# Fitting a minibinder to ribosomal protein uL18

The surface this binder covers on bacterial large ribosomal subunit protein uL18 combines helices rich in arginine and lysine with nonpolar side chains from nearby strands and loops.

Target sequence: MSISDKQRLRTARARRTRARMHGTAACPRLSVFRSAKHFSAQLIDDDAGRTLAAVSDKGIQAESPTAAAQQLGVLMASQAKNIKVDCVVFDRGAYAYHGRVKAFADGARSGGLIF

Starting 90-residue minibinder: SPEEEEEEFEKIYEQLKAGINKGLPKEDLLRVLDNNADDVADMDDISEKAKKLFFEFYDEIEEAIEKGKLDEKVLKKEFKKLMKKLKKVQ

Structure prediction before any mutation:
Amino acid sequence: MSISDKQRLRTARARRTRARMHGTAACPRLSVFRSAKHFSAQLIDDDAGRTLAAVSDKGIQAESPTAAAQQLGVLMASQAKNIKVDCVVFDRGAYAYHGRVKAFADGARSGGLIF
Amino acid sequence: SPEEEEEEFEKIYEQLKAGINKGLPKEDLLRVLDNNADDVADMDDISEKAKKLFFEFYDEIEEAIEKGKLDEKVLKKEFKKLMKKLKKVQ
């Protein structure tokens, strides 16, 4: 790899790092919210400024909070399929990638979402 | 654990493979790659040695995407290298 190639890759990587989490109708932003008791998620079209789908764990019966989050991920993937969305921008914000957040992501991926 | 590390990297491989098979453009493939790299960096159940190996894989896949050369054959080749190296350090 030439020095010029390495410089181009570093520049491209820096542009991607500066790119904000931004959803479109074709590839919406999958934004999650976690409180002590509840977990929810939305598919957001940031160009249109509107929510395309939303799910919440209120009323989901599961063995544990992580099992509920995993089921919610599968549900979100099903909602995305209904609106013909396969690809999303996963926006977990400052939440650590473990626990309910990771279980949700696992469920969403198992249901066919690509992120 | 060795099993958890392998499982997590296999999930990432399958996501990249799905993106290739769906015909995602370069920008979306890079986003999938970067998201999974951010998640790997944040995981407690993946050793620092395994993370280092993953980021060697990341660099190769990123370069292949940027050059328009990533396909399932290239992805599989690089993933096999990662998993071979991972088993050596476990």

Every structure and outcome here is computed, with nothing measured. Each round alters the parent, the best binder so far, and substitutions carry forward only when a variant replaces it.

## Round 1: leucine 24 to phenylalanine, aspartate 42 to asparagine, methionine 43 to histidine, glutamate 66 to lysine

Problem: Leu24 touches target Cys87, Met43 touches target Tyr97, and Asp42 and Glu66 form salt bridges with target Arg92 and Arg16, respectively. What does replacing them do?

Solution: The set is predicted to be harmless, and the parent stays. The binder shifts, losing both bridges, but Phe24 reaches target Ile114 and binder Asp38 pairs with target Arg16, perhaps compensating.

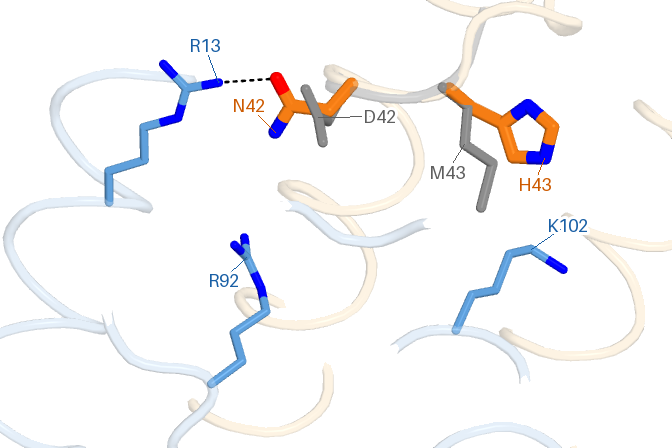
Aspartate 42 to asparagine and methionine 43 to histidine, with old side chains gray, new ones orange, and target Arg13, Arg92 and Lys102 blue. The close-ups each come from a single predicted structure, whose polar contacts are dashed; a bond that most other predictions lack is treated as absent in the text.

## Round 2: aspartate 42 to asparagine

Problem: Asp42, in helix 2, pairs with target Arg92 and hydrogen-bonds to target Tyr97's backbone. How does this substitution fare alone?

Solution: It is predicted to be harmful. The binder shifts and Asn42 only grazes Arg92, suggesting that the charge helps position this parent.

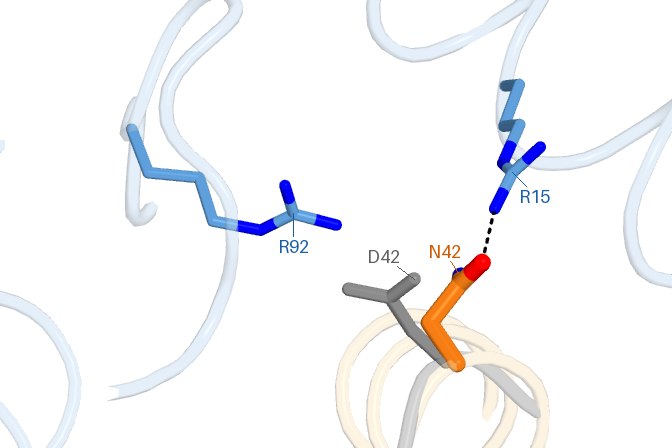
Aspartate 42 to asparagine, near target Arg15 and Arg92.

## Round 3: glutamate 62 to aspartate, lysine 67 to histidine

Problem: In helix 3, Glu62 bridges target Arg13 and Arg16, while Lys67 has no regular partner. Does the acid's length matter?

Solution: The pair is predicted to be harmless. Neither new residue holds a contact, so those bridges seem dispensable.

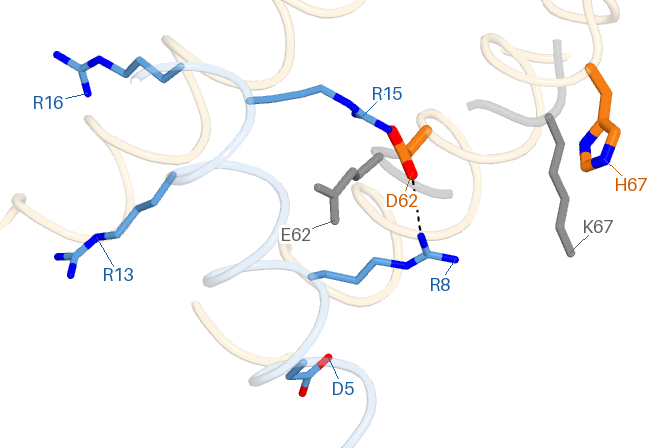
Glutamate 62 to aspartate and lysine 67 to histidine, near target Arg13 and Arg16.

## Round 4: glutamate 8 to glutamine, aspartate 34 to serine, asparagine 36 to tryptophan, aspartate 45 to glutamine

Problem: Glu8 and Asp45 pair with target Lys102, and Asp34 with target Arg16. Asn36 hydrogen-bonds to target Arg109 and Phe115. What follows?

Solution: The prediction is severely harmful, leaving no reliable placement. Lost charges or tryptophan's bulk could be responsible.

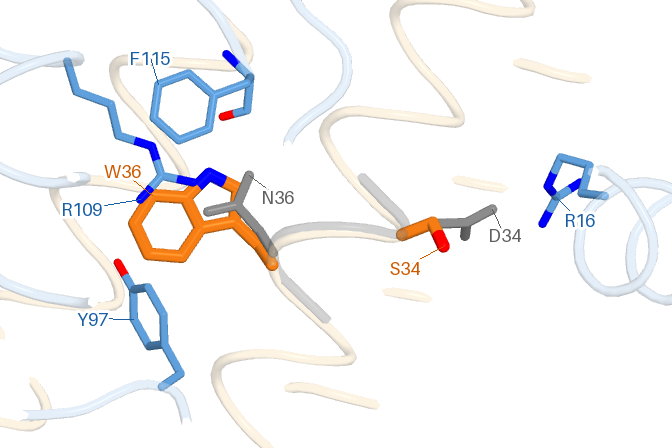
Asparagine 36 to tryptophan and aspartate 34 to serine, overlaid on the parent's pose near target Arg16 and Arg109.

## Round 5: glutamate 8 to aspartate, glutamate 63 to lysine

Problem: Glu8, in helix 1, pairs with target Lys102, and Glu63 brushes target Met1 and Leu9. What comes of shortening one and reversing the other's charge?

Solution: Together they are predicted to be harmful. Asp8 keeps its bridge, Lys63 finds no partner, and binder Asp28 leaves target Cys87. Added positive charge may suit this basic surface poorly.

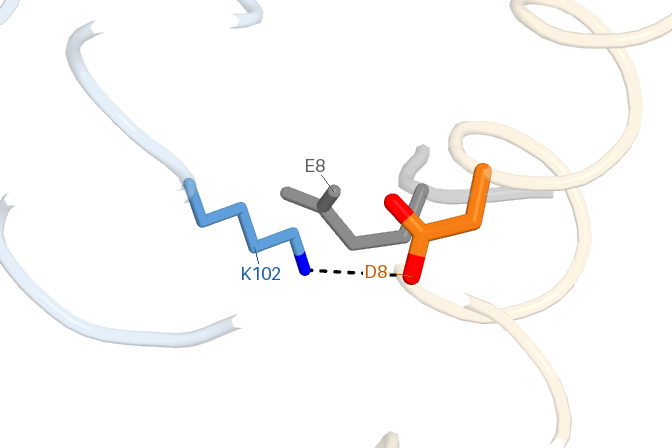
Glutamate 8 to aspartate, beside target Lys102.

## Round 6: lysine 22 to arginine, valine 32 to glutamine, asparagine 36 to valine, aspartate 42 to glutamate

Problem: In order, the old residues touch target Asp86, Phe115, Arg109 and Arg92. How does the interface respond?

Solution: The set is predicted to be very harmful, with no dependable pose. Valine cannot make asparagine's side-chain hydrogen bonds, one possible cause among several.

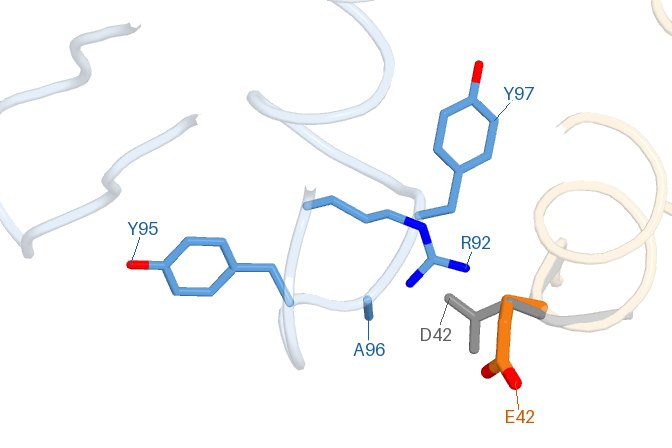
Aspartate 42 to glutamate, overlaid on the parent's pose near target Arg92 and Tyr97.

## Round 7: arginine 31 to valine, methionine 43 to valine

Problem: Arg31 rests against target Val89, and Met43 against target Tyr97. What do smaller side chains do?

Solution: They are predicted to be harmless. Both contacts survive, so neither seems to need a long side chain here.

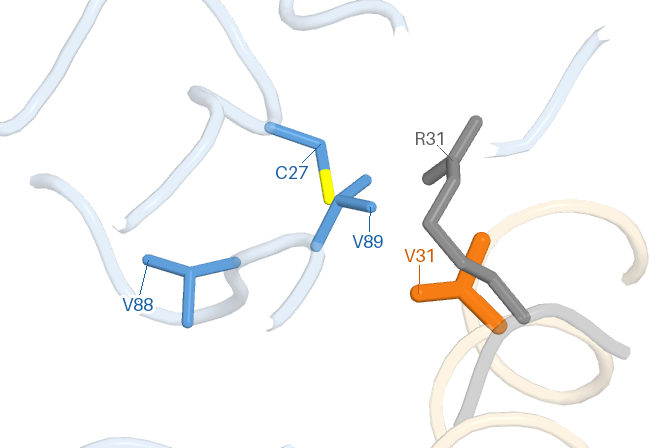
Arginine 31 to valine, near target Cys27 and Val89.

## Round 8: glutamine 15 to methionine, glutamate 62 to serine

Problem: Gln15 hydrogen-bonds to target Phe115's backbone, and Glu62 bridges target Arg13 and Arg16. How much do these links matter?

Solution: Losing them is predicted to be harmless. Met15 lies against target Arg109 and Ile114, possibly trading a hydrogen bond for nonpolar contact.

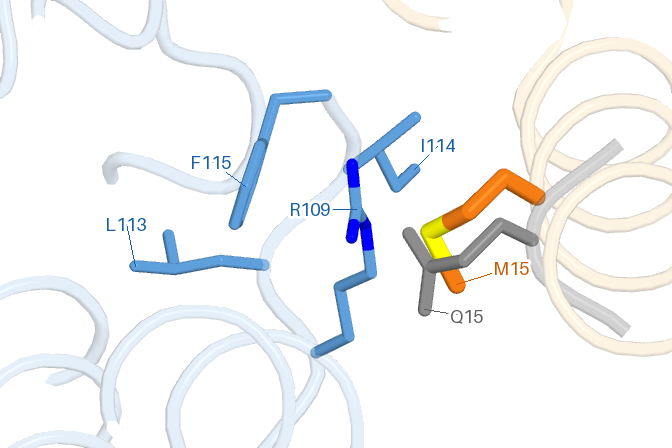
Glutamine 15 to methionine, near target Arg109 and Ile114.

## Round 9: glutamate 8 to glycine, glutamine 15 to tyrosine, glutamate 62 to tyrosine, glutamate 66 to valine

Problem: These glutamates engage target Lys102, Arg13 and Arg16, while Gln15 meets target Arg109. What happens when all four change?

Solution: The result is predicted to be strongly harmful, and the binder's position becomes uncertain. Removing three acids may weaken attraction, and glycine may loosen helix 1.

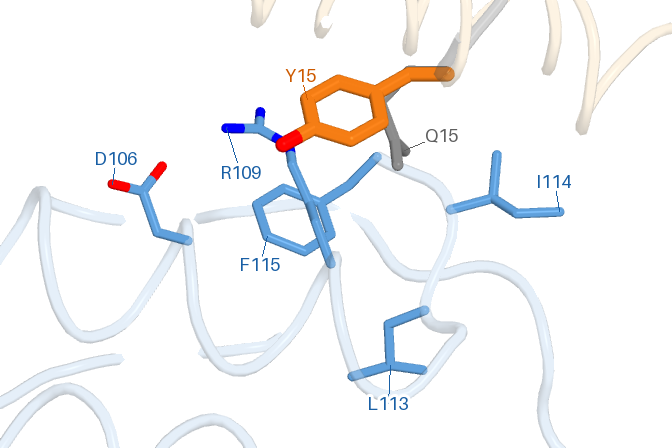
Glutamine 15 to tyrosine, overlaid on the parent's pose near target Arg109 and Phe115.

## Round 10: asparagine 35 to serine, glutamate 63 to aspartate

Problem: Asn35 sits against target Phe90, and Glu63 skims target Met1 and Leu9. What does trimming both do?

Solution: Trimming is predicted to be harmless, so the starting design remains the parent. Ser35 loosens its contact while Asp63 tightens its own, perhaps balancing out.

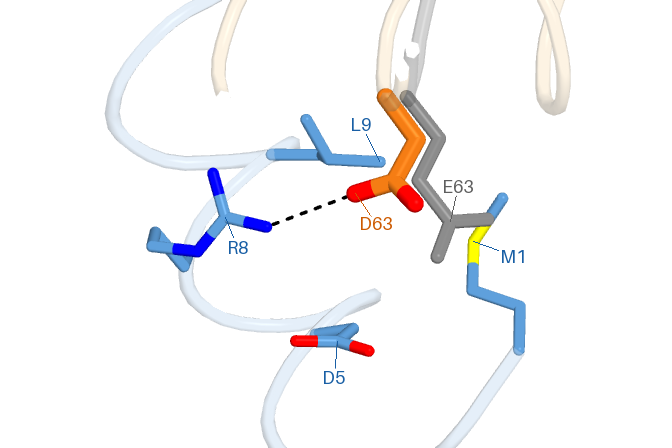
Glutamate 63 to aspartate, near target Met1 and Leu9.

## Round 11: lysine 22 to leucine, arginine 31 to methionine

Problem: Lys22 pairs with target Asp86 and touches target Ile114, while Arg31 meets target Val89. How do nonpolar replacements fare?

Solution: They are predicted to be very harmful, and no trustworthy pose emerges. Losing the Asp86 bridge is a plausible cause, though it is not tested alone.

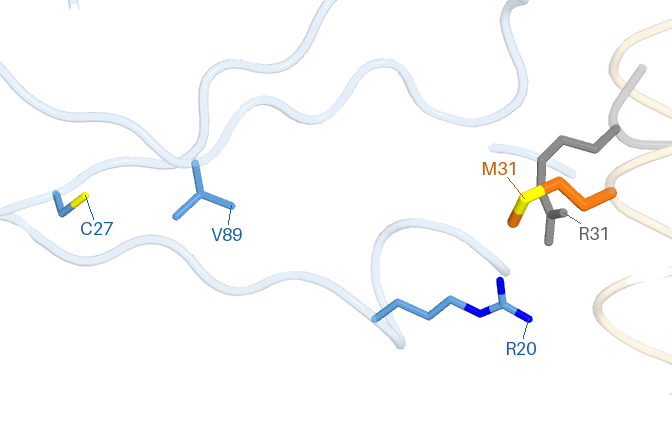
Arginine 31 to methionine, with target Arg20, Cys27 and Val89.

## Round 12: isoleucine 12 to histidine, aspartate 39 to methionine, methionine 43 to asparagine, tyrosine 58 to phenylalanine

Problem: Asp39, in helix 2, bridges target Arg92 and Arg109. Met43 touches target Tyr97, Tyr58 hydrogen-bonds to target Arg16, and Ile12 lacks a partner. What results?

Solution: The set is predicted to be greatly helpful, and this variant becomes the parent. The binder shifts, and Met39 nestles among target Phe90, Tyr97, Arg109 and Phe115, while the other three make only glancing contacts. A flexible nonpolar chain probably suits this aromatic patch better than an acid does, though no variant isolates it.

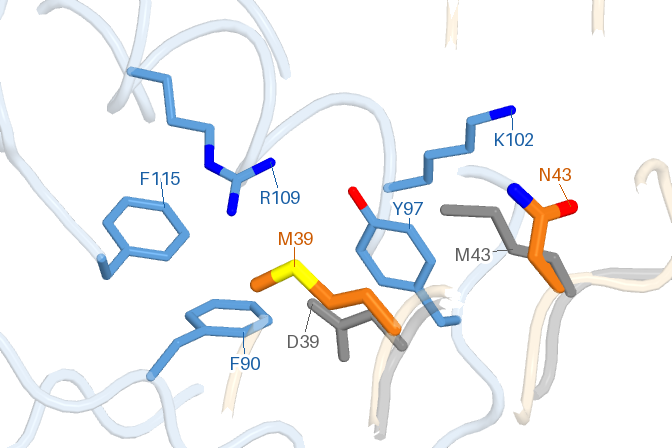
Aspartate 39 to methionine and methionine 43 to asparagine, near target Phe90, Tyr97 and Phe115.

## Round 13: aspartate 28 to isoleucine, arginine 31 to phenylalanine, glutamate 48 to aspartate, lysine 49 to aspartate

Problem: Asp28 and Arg31 graze target Cys27, Glu48 pairs with target Arg10, and Lys49 has no lasting contact. Which way does this go?

Solution: It is predicted to be harmful. Phe31 settles against target Arg20, but binder Asp48 and Phe55 both miss Arg10, which may outweigh that gain.

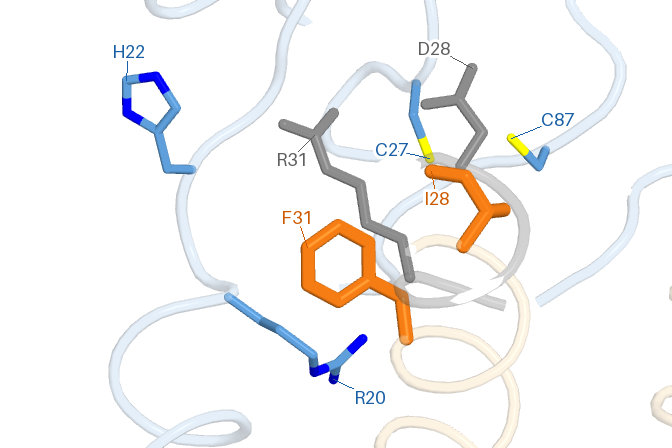
Arginine 31 to phenylalanine and aspartate 28 to isoleucine, near target Arg20 and Cys87.

## Round 14: leucine 24 to tyrosine, aspartate 45 to glutamate

Problem: In the binder's loops, Leu24 touches target Cys87 and Asp45 pairs with target Lys102. What do longer side chains do?

Solution: The pair is predicted to be helpful and carries forward. Glu45 keeps the bridge, while Tyr24 adds contact with target Ile114 and a hydrogen bond to target Asp86. A ring with a polar tip may suit that mixed surface.

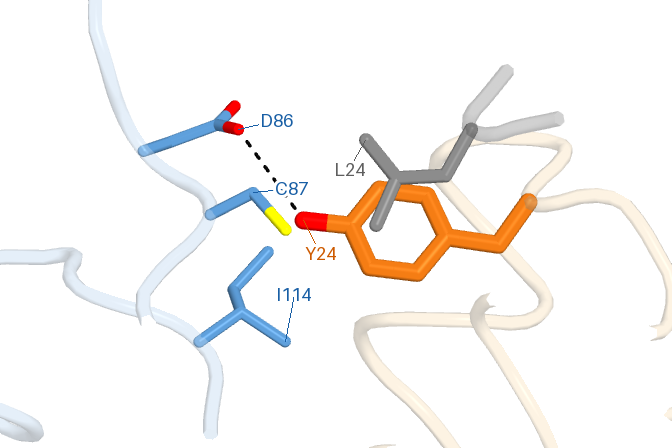
Leucine 24 to tyrosine, near target Asp86, Cys87 and Ile114.

## Round 15: asparagine 36 to leucine

Problem: Asn36, in helix 2, hydrogen-bonds to target Arg109 and the backbone of target Phe115. How does a similarly sized nonpolar residue fare?

Solution: Leucine is predicted to be severely harmful. Both bonds vanish and only faint contact remains, suggesting that the amide is what matters. Rounds 4 and 6 fit that reading.

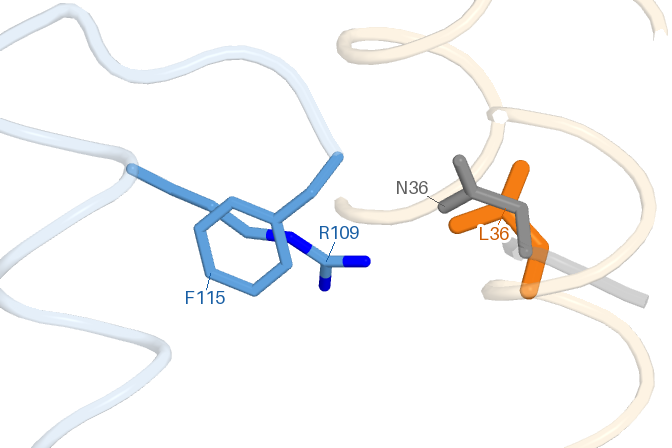
Asparagine 36 to leucine, beside target Arg109 and Phe115.

## Round 16: glutamate 27 to lysine, arginine 31 to leucine

Problem: Glu27 brushes target Arg20, and Arg31 lies across target Cys27 and Val89. What does replacing them bring?

Solution: The predicted effect is harmful. Leu31 keeps only Val89, and Lys27 has no steady partner. Reduced packing or repulsion from Arg20 could explain it.

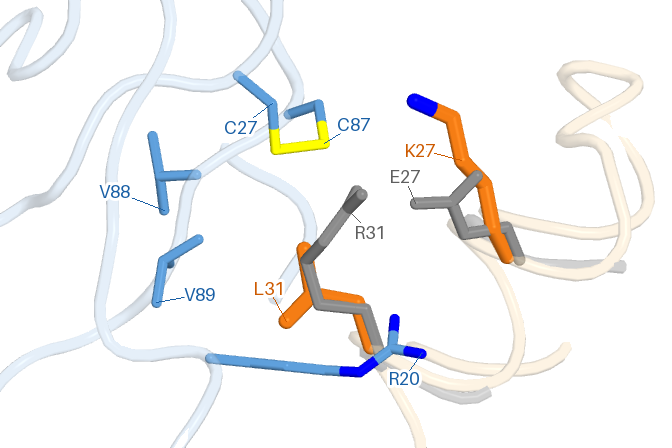
Arginine 31 to leucine and glutamate 27 to lysine, near target Arg20 and Val89.

## Round 17: aspartate 42 to asparagine

Problem: Asp42 still engages target Arg92 and the backbone of target Tyr97. What does the amide do in this parent?

Solution: Here it is predicted to be helpful, and it is kept. Asn42 hydrogen-bonds to Arg92, its backbone bonds to that of Tyr97, and binder Asn35 regains target Phe90. Met39, absent in round 2, may now anchor helix 2 and make the charge unnecessary.

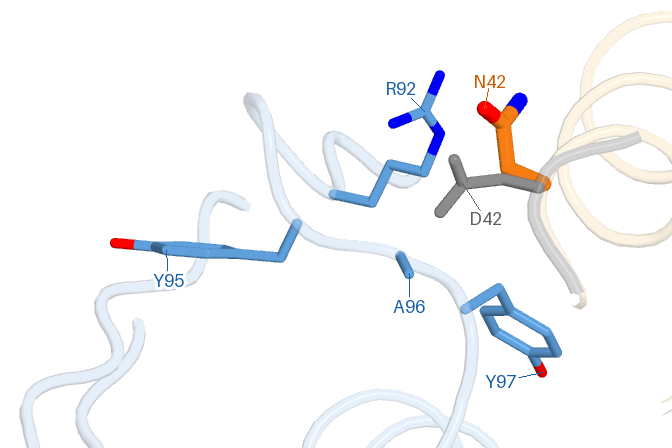
Aspartate 42 to asparagine, near target Arg92 and Tyr97.

## Round 18: leucine 82 to glutamine

Problem: Leu82, in helix 4, makes no lasting target contact. Does polarity matter there?

Solution: Glutamine is predicted to be harmless, probably because it too lies away from the target. The parent stays.

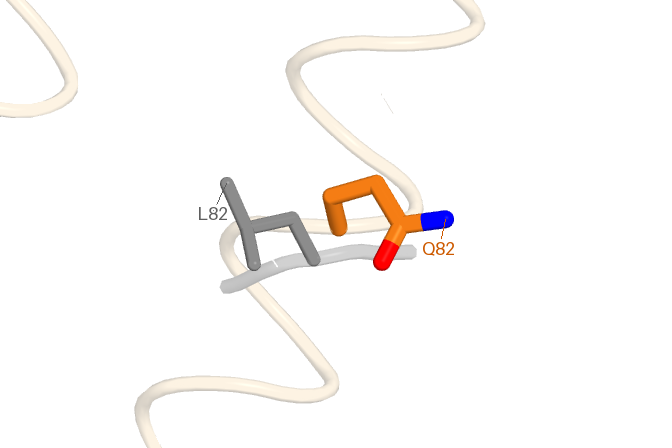
Leucine 82 to glutamine, with no target residue nearby.

## What this target wants

The best design overall comes from round 17: SPEEEEEEFEKHYEQLKAGINKGYPKEDLLRVLDNNADMVANNDEISEKAKKLFFEFFDEIEEAIEKGKLDEKVLKKEFKKLMKKLKKVQ

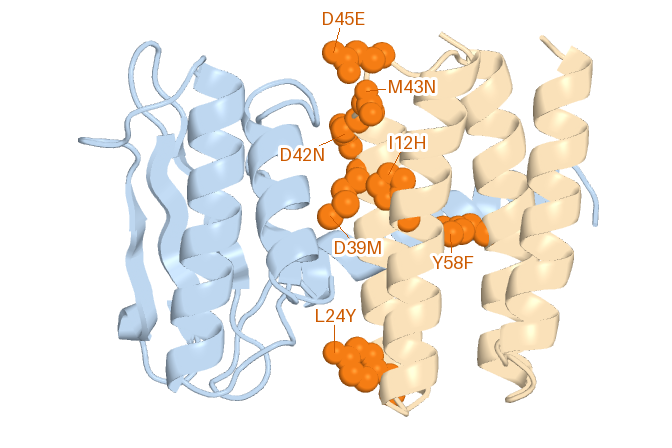
The final complex, with the target pale blue, the binder pale orange and substituted side chains as orange spheres.

The predictions favor an interface centered on binder helix 2, with nonpolar Met39 against the target's aromatic patch, the Asn36 amide bonded to target Arg109 and Phe115, and, in that setting, Asn42 beside target Arg92. At the edge, they favor binder Lys22 and an aromatic Tyr24 near target Asp86 and Ile114, with acids at binder positions 8, 34, 45 and 59 facing the basic helices.

They disfavor replacing Asn36 with a nonpolar residue and, less certainly, removing several acids together or turning acids into lysines. As position 42 shows, a substitution's predicted value can reverse when the parent changes.